Student: The target is a peptidase inhibitor family I36 protein from Sanguibacter, possibly just one domain of it, and the binder is a 91-residue minibinder.
Target sequence: MVAVVTLLGFAPVTASASDGVGESDGSEPVVQLFSEAQCTSGAFCVWSEPSFAGIYRGVASTAPLSTGFVNSKSLWNRSSRAARVYSGTGGTGSWVCYTPSMKIASLSVPARSVALLASSSC
Starting binder sequence: GELELKGYKIIIEETPSEDGNLIEINAIRFPKDPNPITLTLDLDEMNEHQAELKAIFEKKYPDYDVDGNMKPFDYKGVIQLGYKFTLTKKQ

Predicted complex (target, then binder):
Amino acid sequence: MVAVVTLLGFAPVTASASDGVGESDGSEPVVQLFSEAQCTSGAFCVWSEPSFAGIYRGVASTAPLSTGFVNSKSLWNRSSRAARVYSGTGGTGSWVCYTPSMKIASLSVPARSVALLASSSC
Amino acid sequence: GELELKGYKIIIEETPSEDGNLIEINAIRFPKDPNPITLTLDLDEMNEHQAELKAIFEKKYPDYDVDGNMKPFDYKGVIQLGYKFTLTKKQ
Repeated sequence: MVAVVTLLGFAPVTASASDGVGESDGSEPVVQLFSEAQCTSGAFCVWSEPSFAGIYRGVASTAPLSTGFVNSKSLWNRSSRAARVYSGTGGTGSWVCYTPSMKIASLSVPARSVALLASSSC
Repeated sequence: GELELKGYKIIIEETPSEDGNLIEINAIRFPKDPNPITLTLDLDEMNEHQAELKAIFEKKYPDYDVDGNMKPFDYKGVIQLGYKFTLTKKQ
């Protein structure tokens, strides 16, 4: 993560590198954009906070992935397949299906596990 | 068409296939007094309403098997929760 930023830059307008890197302070006001960027092409992505923030989990296969949190507060299906968000772990419980391209910055849905389907259709 | 279920208005959009073997039904739920702040899912309520709608469509279309799932819909620019039902003609 941070190394990638330094490869591009050192966003020389402070912020980084160095203490520049210390990053911490005023240097990274792009958390939301960076958080959304966690969702790579081909994945279905859920977050524990709205606006693509908080704990992130992405799935790119049909095997259910446990999220480690209870509710998803934002999500994005950047895959070409439909995705299910399950109330239980391991693909159990009730579920809601999301078609490709669906992107929701604010919701509250039980999301203890997630998986892609083989089809693009719900 | 539309119906009312447990304080929700349900917009029904049915699309039969030309050969009659398939009917797709979108059932989009709207609360009577909507709160536009956040899309919040009460999963037990959604499951209960799904079962009630399934029973309604089974009565209306007794020659079809009814299957459905929850999904969001973009209805006139606003995301609403609802169901997609697929009705398949019994063999």

Tutor: Every structure here, and every verdict on binding, comes from computer prediction; none of it has been measured in a lab.

Student: The starting design is the first incumbent, then. Take a candidate with two mutations, L39M and N69R. Is the pair likely to hurt the interaction with the target?

Tutor: Yes, it likely hurts it, and by a large margin in the predictions, so the incumbent stays. In the incumbent, the binder's L39 sits in a loop, packing against the target's L107 while its backbone hydrogen-bonds with the backbone of S108. The binder's N69, on strand 5, lies against the target's W95. With both mutations in, the model no longer settles on a binding pose, so there are no new contacts to read. M39 is still hydrophobic, so lost greasiness doesn't explain the result, and the two mutations can't be separated.

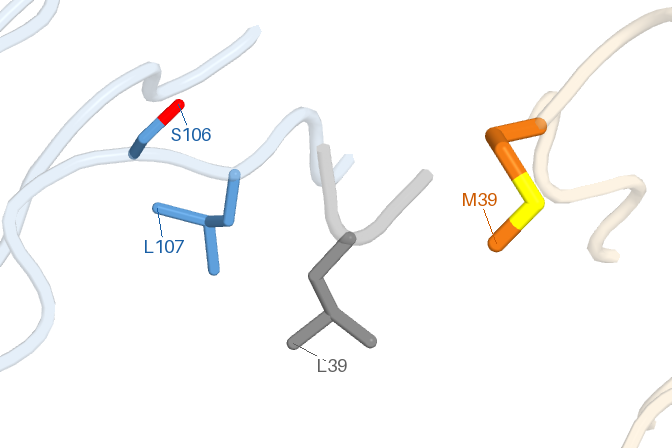
L39M on the binder, laid onto the earlier design's pose, near target residues S106 and L107; the old side chain is gray, the new one orange and the target's residues blue. Here and below, any dashes link polar atoms that lie close in one sampled model; the text goes by what most predictions agree on, which may be fewer bonds.

Student: True or false: the M70Y candidate outperforms the incumbent in binding the target.

Tutor: False; it is predicted to underperform badly, and the starting design remains the incumbent. M70 is in the middle of the binder's strand 5. Its side chain packs on the target's V96, and its backbone hydrogen-bonds with the backbone of C97. For Y70 the model finds no pose it trusts. My inference is size: a bulky aromatic ring may not fit where a slimmer, flexible methionine does.

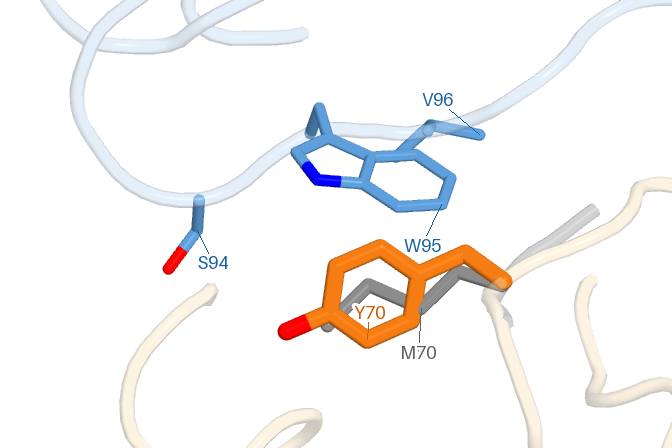
M70Y on the binder, laid onto the earlier design's pose, near target residues S94, W95 and V96.

Student: Back to the loop. Describe the change in predicted affinity resulting from L39Q.

Tutor: Predicted affinity falls steeply, and the incumbent is unchanged. This mutation acts alone on the residue that covers the target's L107, and the complex loses its well-defined pose. The likely reason is polarity: glutamine is a poor partner for a leucine that was covered by another leucine.

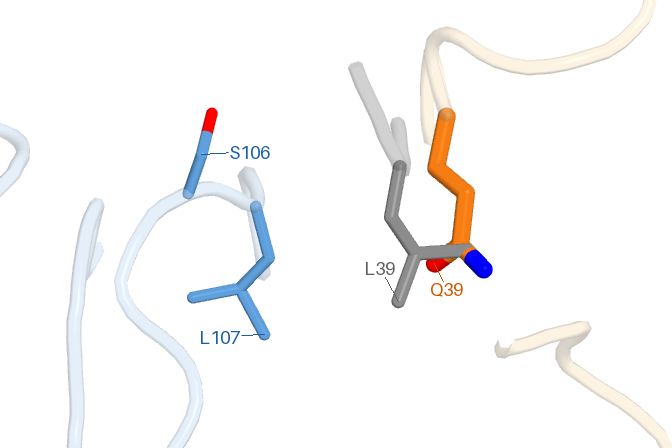
L39Q on the binder, near target residues S106 and L107.

Student: K71 is on strand 5, next to M70. Does K71I hurt the interaction?

Tutor: Yes, it is predicted to hurt it a great deal, so K71 stays. That lysine only grazes the target, brushing V96, C97, T99 and C122. With isoleucine there, the model can't place the binder reliably. Little contact was at stake, so the old contacts don't explain a loss this large.

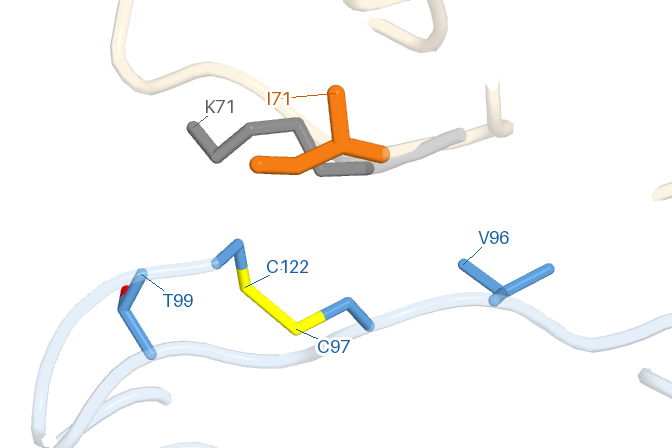
K71I on the binder, near target residues V96, C97, T99 and C122.

Student: True or false: a candidate carrying L43F and N69R together beats the incumbent.

Tutor: False; the prediction puts it far behind, and nothing is carried forward. The binder's L43, on helix 1, packs on the target's S94 and P110, while N69 lies against W95. The pair leaves no dependable pose. N69R has now appeared in two heavy losses, which is grounds for suspicion, but each time it had a companion, so it can't be blamed outright.

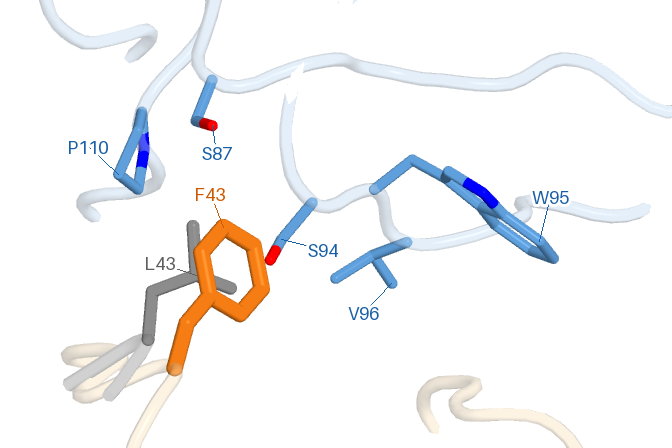
L43F on the binder, near target residues S87, S94, W95, V96 and P110.

Student: Describe the change in predicted affinity when T38D and M70Q are made together.

Tutor: Predicted affinity drops sharply, and the incumbent holds. The binder's T38, in the loop before strand 4, hydrogen-bonds to the target's S106 and packs on L107; M70 covers V96. No clear pose survives the double change. Both mutations put a more polar or charged group beside a hydrophobic target residue, which probably counts against them, though their shares can't be told apart.

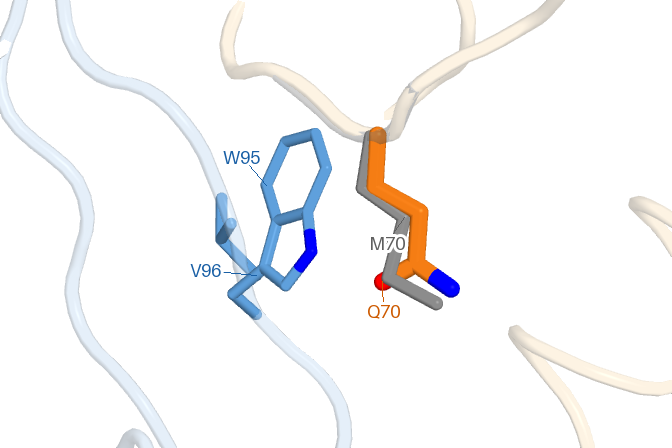
M70Q on the binder, laid onto the earlier design's pose, near target residues W95 and V96.

Student: Next, N69M with Q80K. Is that pair likely to hurt binding?

Tutor: Yes, it is expected to bind worse, though the drop is smaller than the ones so far. The incumbent stays. N69 rests on the target's W95, whereas Q80, on strand 6, has no lasting contact with the target. The candidate's pose is too uncertain to show what M69 or K80 would touch, so the cause stays open.

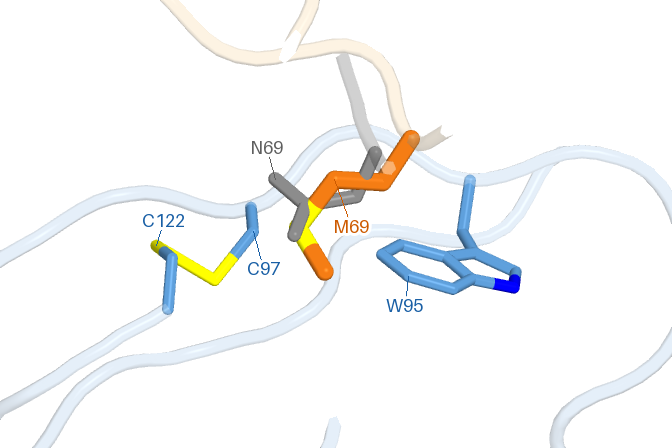
N69M on the binder, near target residues W95, C97 and C122.

Student: True or false: K71M outperforms the incumbent.

Tutor: True, and by a wide margin in the predictions, so K71M is carried forward in a new incumbent. The lysine only skimmed the target; M71 packs on the target's C122. Swapping a charge for a hydrophobic side chain probably helps, but that can't be the whole story, because K71I did the same and fared very badly. Methionine's longer, unbranched chain may be what suits this spot.

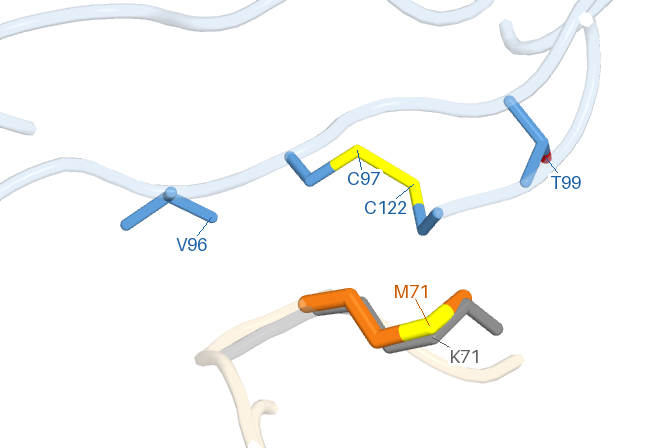
K71M on the binder, near target residues V96, C97, T99 and C122.

Student: With M71 in place, describe the change in predicted affinity from N69V plus P72A.

Tutor: Predicted affinity rises, plainly though not hugely, and both mutations join the incumbent. V69 keeps the packing on the target's W95. At the neighboring end of strand 5, P72 packed on Y98, M102 and I104. A72 still packs on Y98 and M102, and its backbone now hydrogen-bonds with the backbone of C97. A likely reason is that alanine has the backbone hydrogen that proline lacks. Elsewhere, M71 now packs on C97 and the binder's I79 on I104. The two mutations came together, so neither gets sole credit.

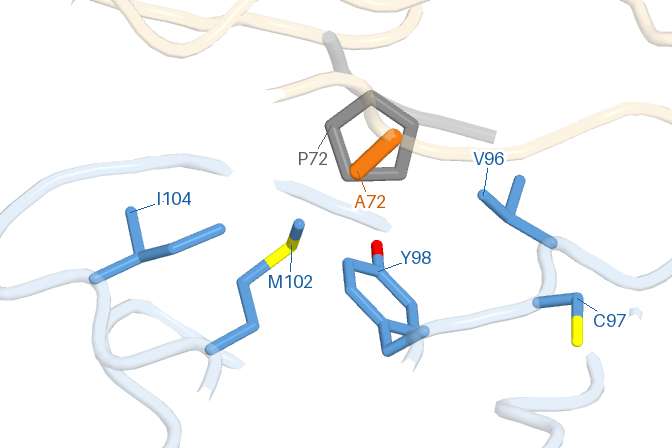
P72A on the binder, near target residues V96, C97, Y98, M102 and I104.

Student: Would A72N hurt the interaction?

Tutor: Yes, it is predicted to hurt it severely, so A72 stays. This time the pose can be read. N72 still packs on Y98 and M102, and its side chain gains hydrogen bonds to the target's T99, including one to the backbone. But the backbone hydrogen bond with C97 is gone, and so is the packing of the binder's T40 on S108. The inference is that the new polar contacts don't repay what was lost.

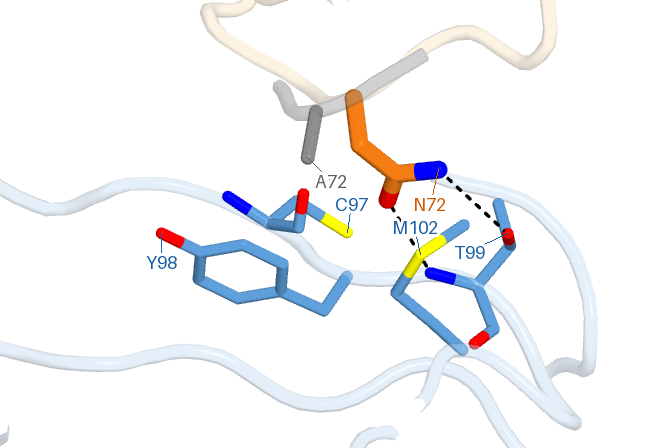
A72N on the binder, near target residues C97, Y98, T99 and M102.

Student: True or false: a candidate with L39V and K84M beats the incumbent.

Tutor: False; it is modelled as far weaker, and the incumbent is unchanged. L39 still covers the target's L107 and pairs through its backbone with S108. K84, on strand 7, merely brushes C122. The model gives no usable pose for the pair, so nothing shows which mutation does the damage.

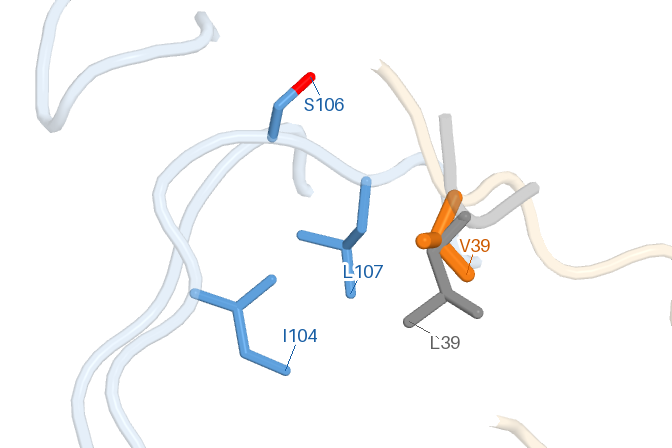
L39V on the binder, laid onto the earlier design's pose, near target residues I104, S106 and L107.

Student: Describe the change in predicted affinity from L43F and V69K together.

Tutor: Predicted affinity holds about steady, so the incumbent keeps its place. L43 was packing on the target's S94 alone; F43, a larger aromatic, reaches S87, S94, W95, V96 and P110. K69 still packs on W95, and its side chain hydrogen-bonds to the backbone of C122. The binder's L41 gains packing on V96 and I79 on M102, while T40 loses S108. The contact list is richer, yet no gain is predicted, and the contacts don't say why.

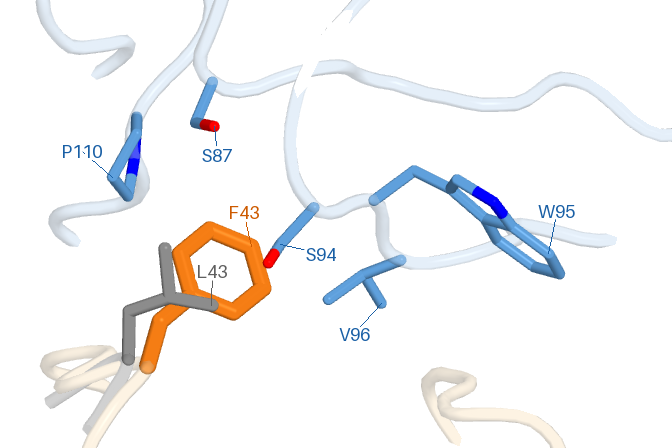
L43F on the binder, near target residues S87, S94, W95, V96 and P110.

Student: Is L43K with K84E likely to hurt binding?

Tutor: Yes, very much so by the predictions, and neither mutation is kept. L43 packs on the target's S94, and K84 just touches C122. The altered binder has no convincing pose. Replacing a hydrophobic leucine with a charged lysine on helix 1 is a plausible cause, but K84E reverses a charge at the same time, so the blame stays shared.

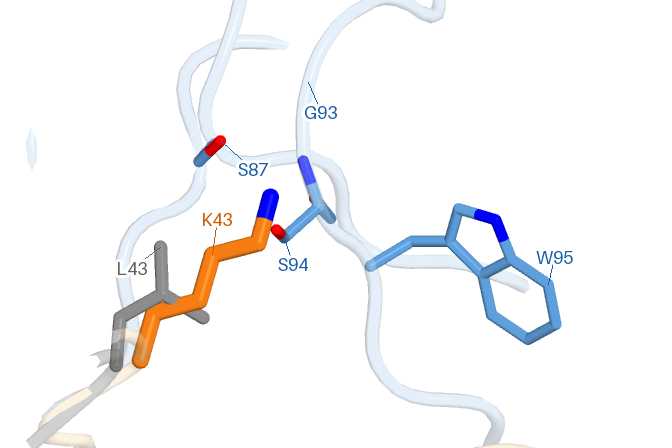
L43K on the binder, laid onto the earlier design's pose, near target residues S87, G93, S94 and W95.

Student: True or false: T38A plus M70L outperforms the incumbent.

Tutor: False; it is predicted to do worse, a clear loss but not a collapse. The incumbent stays. L70 repeats what M70 did, packing on the target's V96 and bonding through its backbone with C97. A38 loses the light touch that T38 had on S106 and L107, while V69 adds packing on C122. The lost threonine contact may matter, since alanine has no hydroxyl, but the contacts don't settle which mutation costs more.

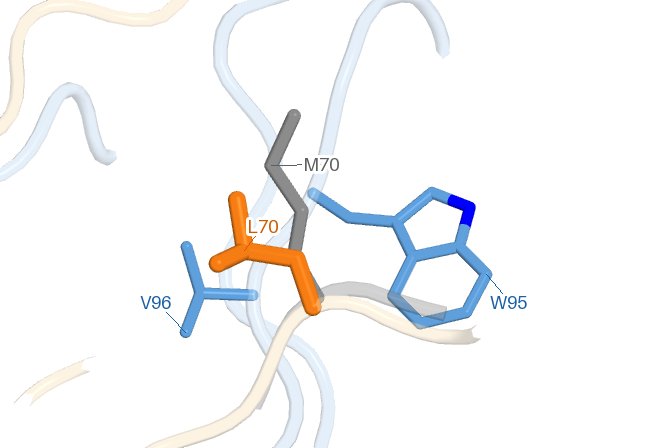
M70L on the binder, near target residues W95 and V96.

Student: Describe the change in predicted affinity resulting from L41K.

Tutor: Predicted affinity falls a long way, and L41 remains. This residue, on the binder's strand 4, packs on the target's V109 and P110, and its backbone hydrogen-bonds with S108's. As K41 it leaves the model without a firm pose. Here a single mutation puts a charge against a hydrophobic patch, which is the likely trouble.

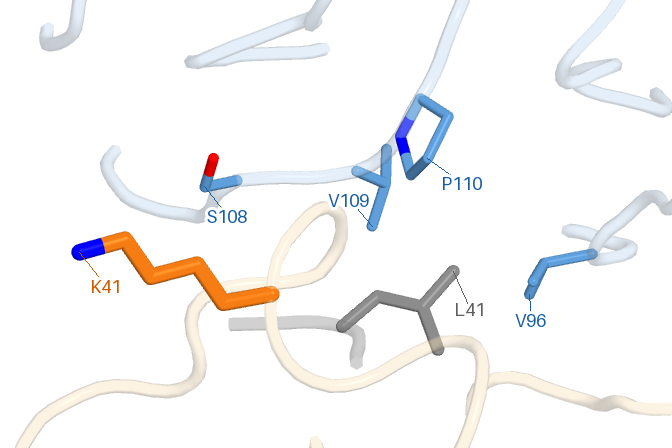
L41K on the binder, laid onto the earlier design's pose, near target residues V96, S108, V109 and P110.

Student: Would V69I together with L81W hurt the interaction?

Tutor: Yes, heavily, according to the predictions, so the incumbent is untouched. V69 packs on the target's W95, and L81, on strand 6, lightly touches V96. The pair yields no trustworthy pose. Both new side chains are hydrophobic but larger, so crowding is possible; which one causes it is unknown.

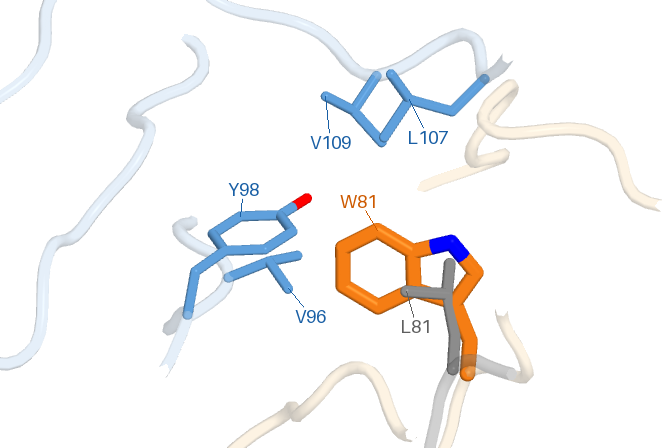
L81W on the binder, laid onto the earlier design's pose, near target residues V96, Y98, L107 and V109.

Student: True or false: L39V with L81F outperforms the incumbent.

Tutor: True; it is predicted to bind better, a plain gain, and both mutations go into the new incumbent. F81 packs on the target's V96 and Y98, where L81 hardly reached. V39 gives up the packing on L107 but keeps the backbone hydrogen bond with S108. V69 gains C122, while L41 loses P110. The aromatic ring's added contact probably helps, though the mutations weren't tested apart. L39V also featured in the heavy loss with K84M, so its effect seems to depend on its companion.

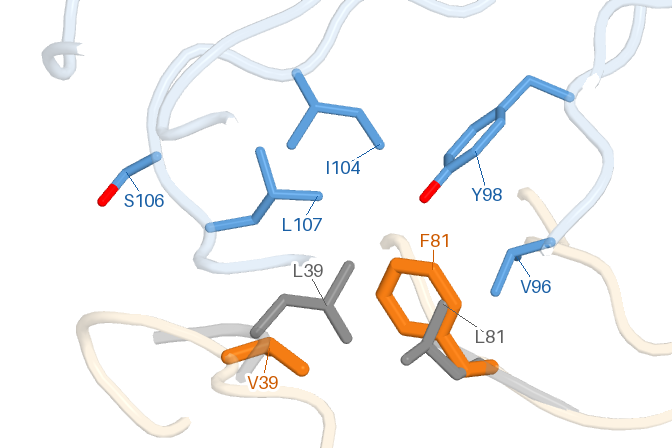
L39V and L81F on the binder, near target residues V96, Y98, I104, S106 and L107.

Student: Which design ends up as the overall best?

Tutor: That last one, which carries L39V, N69V, K71M, P72A and L81F and is predicted to bind far better than the starting design.
Final binder sequence: GELELKGYKIIIEETPSEDGNLIEINAIRFPKDPNPITVTLDLDEMNEHQAELKAIFEKKYPDYDVDGVMMAFDYKGVIQFGYKFTLTKKQ

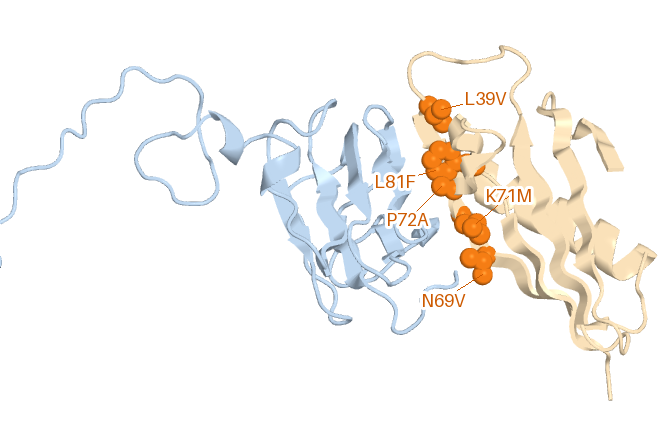
The whole final complex, with the target in pale blue, the binder in pale orange and the side chains that differ from the start as orange spheres.

Student: So what does this target want from a binder?

Tutor: The predictions favor a mostly hydrophobic strand 5 lying along the target's W95 to Y98. Valine at 69 suits W95, and lysine is tolerated there alongside L43F. Position 70 favors methionine: tyrosine fails alone, and glutamine and leucine lose in pairs. Position 71 wants methionine specifically, not just any hydrophobic residue, since isoleucine fails. Position 72 favors a small alanine whose backbone can bond with C97; asparagine does badly.

Beside it, phenylalanine at 81 covers V96 and Y98, but tryptophan loses when paired with V69I. I79, never varied, adds packing on M102 and I104.

Around the target's S106 to P110, keep leucine at 41 and avoid a charge there. Position 39 needs its backbone bond with S108 and a hydrophobic side chain; valine works beside F81, while glutamine fails. Threonine at 38 is worth keeping, though its replacements were only tried in pairs. On helix 1, position 43 accepts leucine or phenylalanine, lysine looks risky, and the untested N47 hydrogen-bonds to S94.

Above all, avoid trading hydrophobic contacts for polar or charged ones, and don't assume a bigger side chain, or a longer contact list, means stronger predicted binding.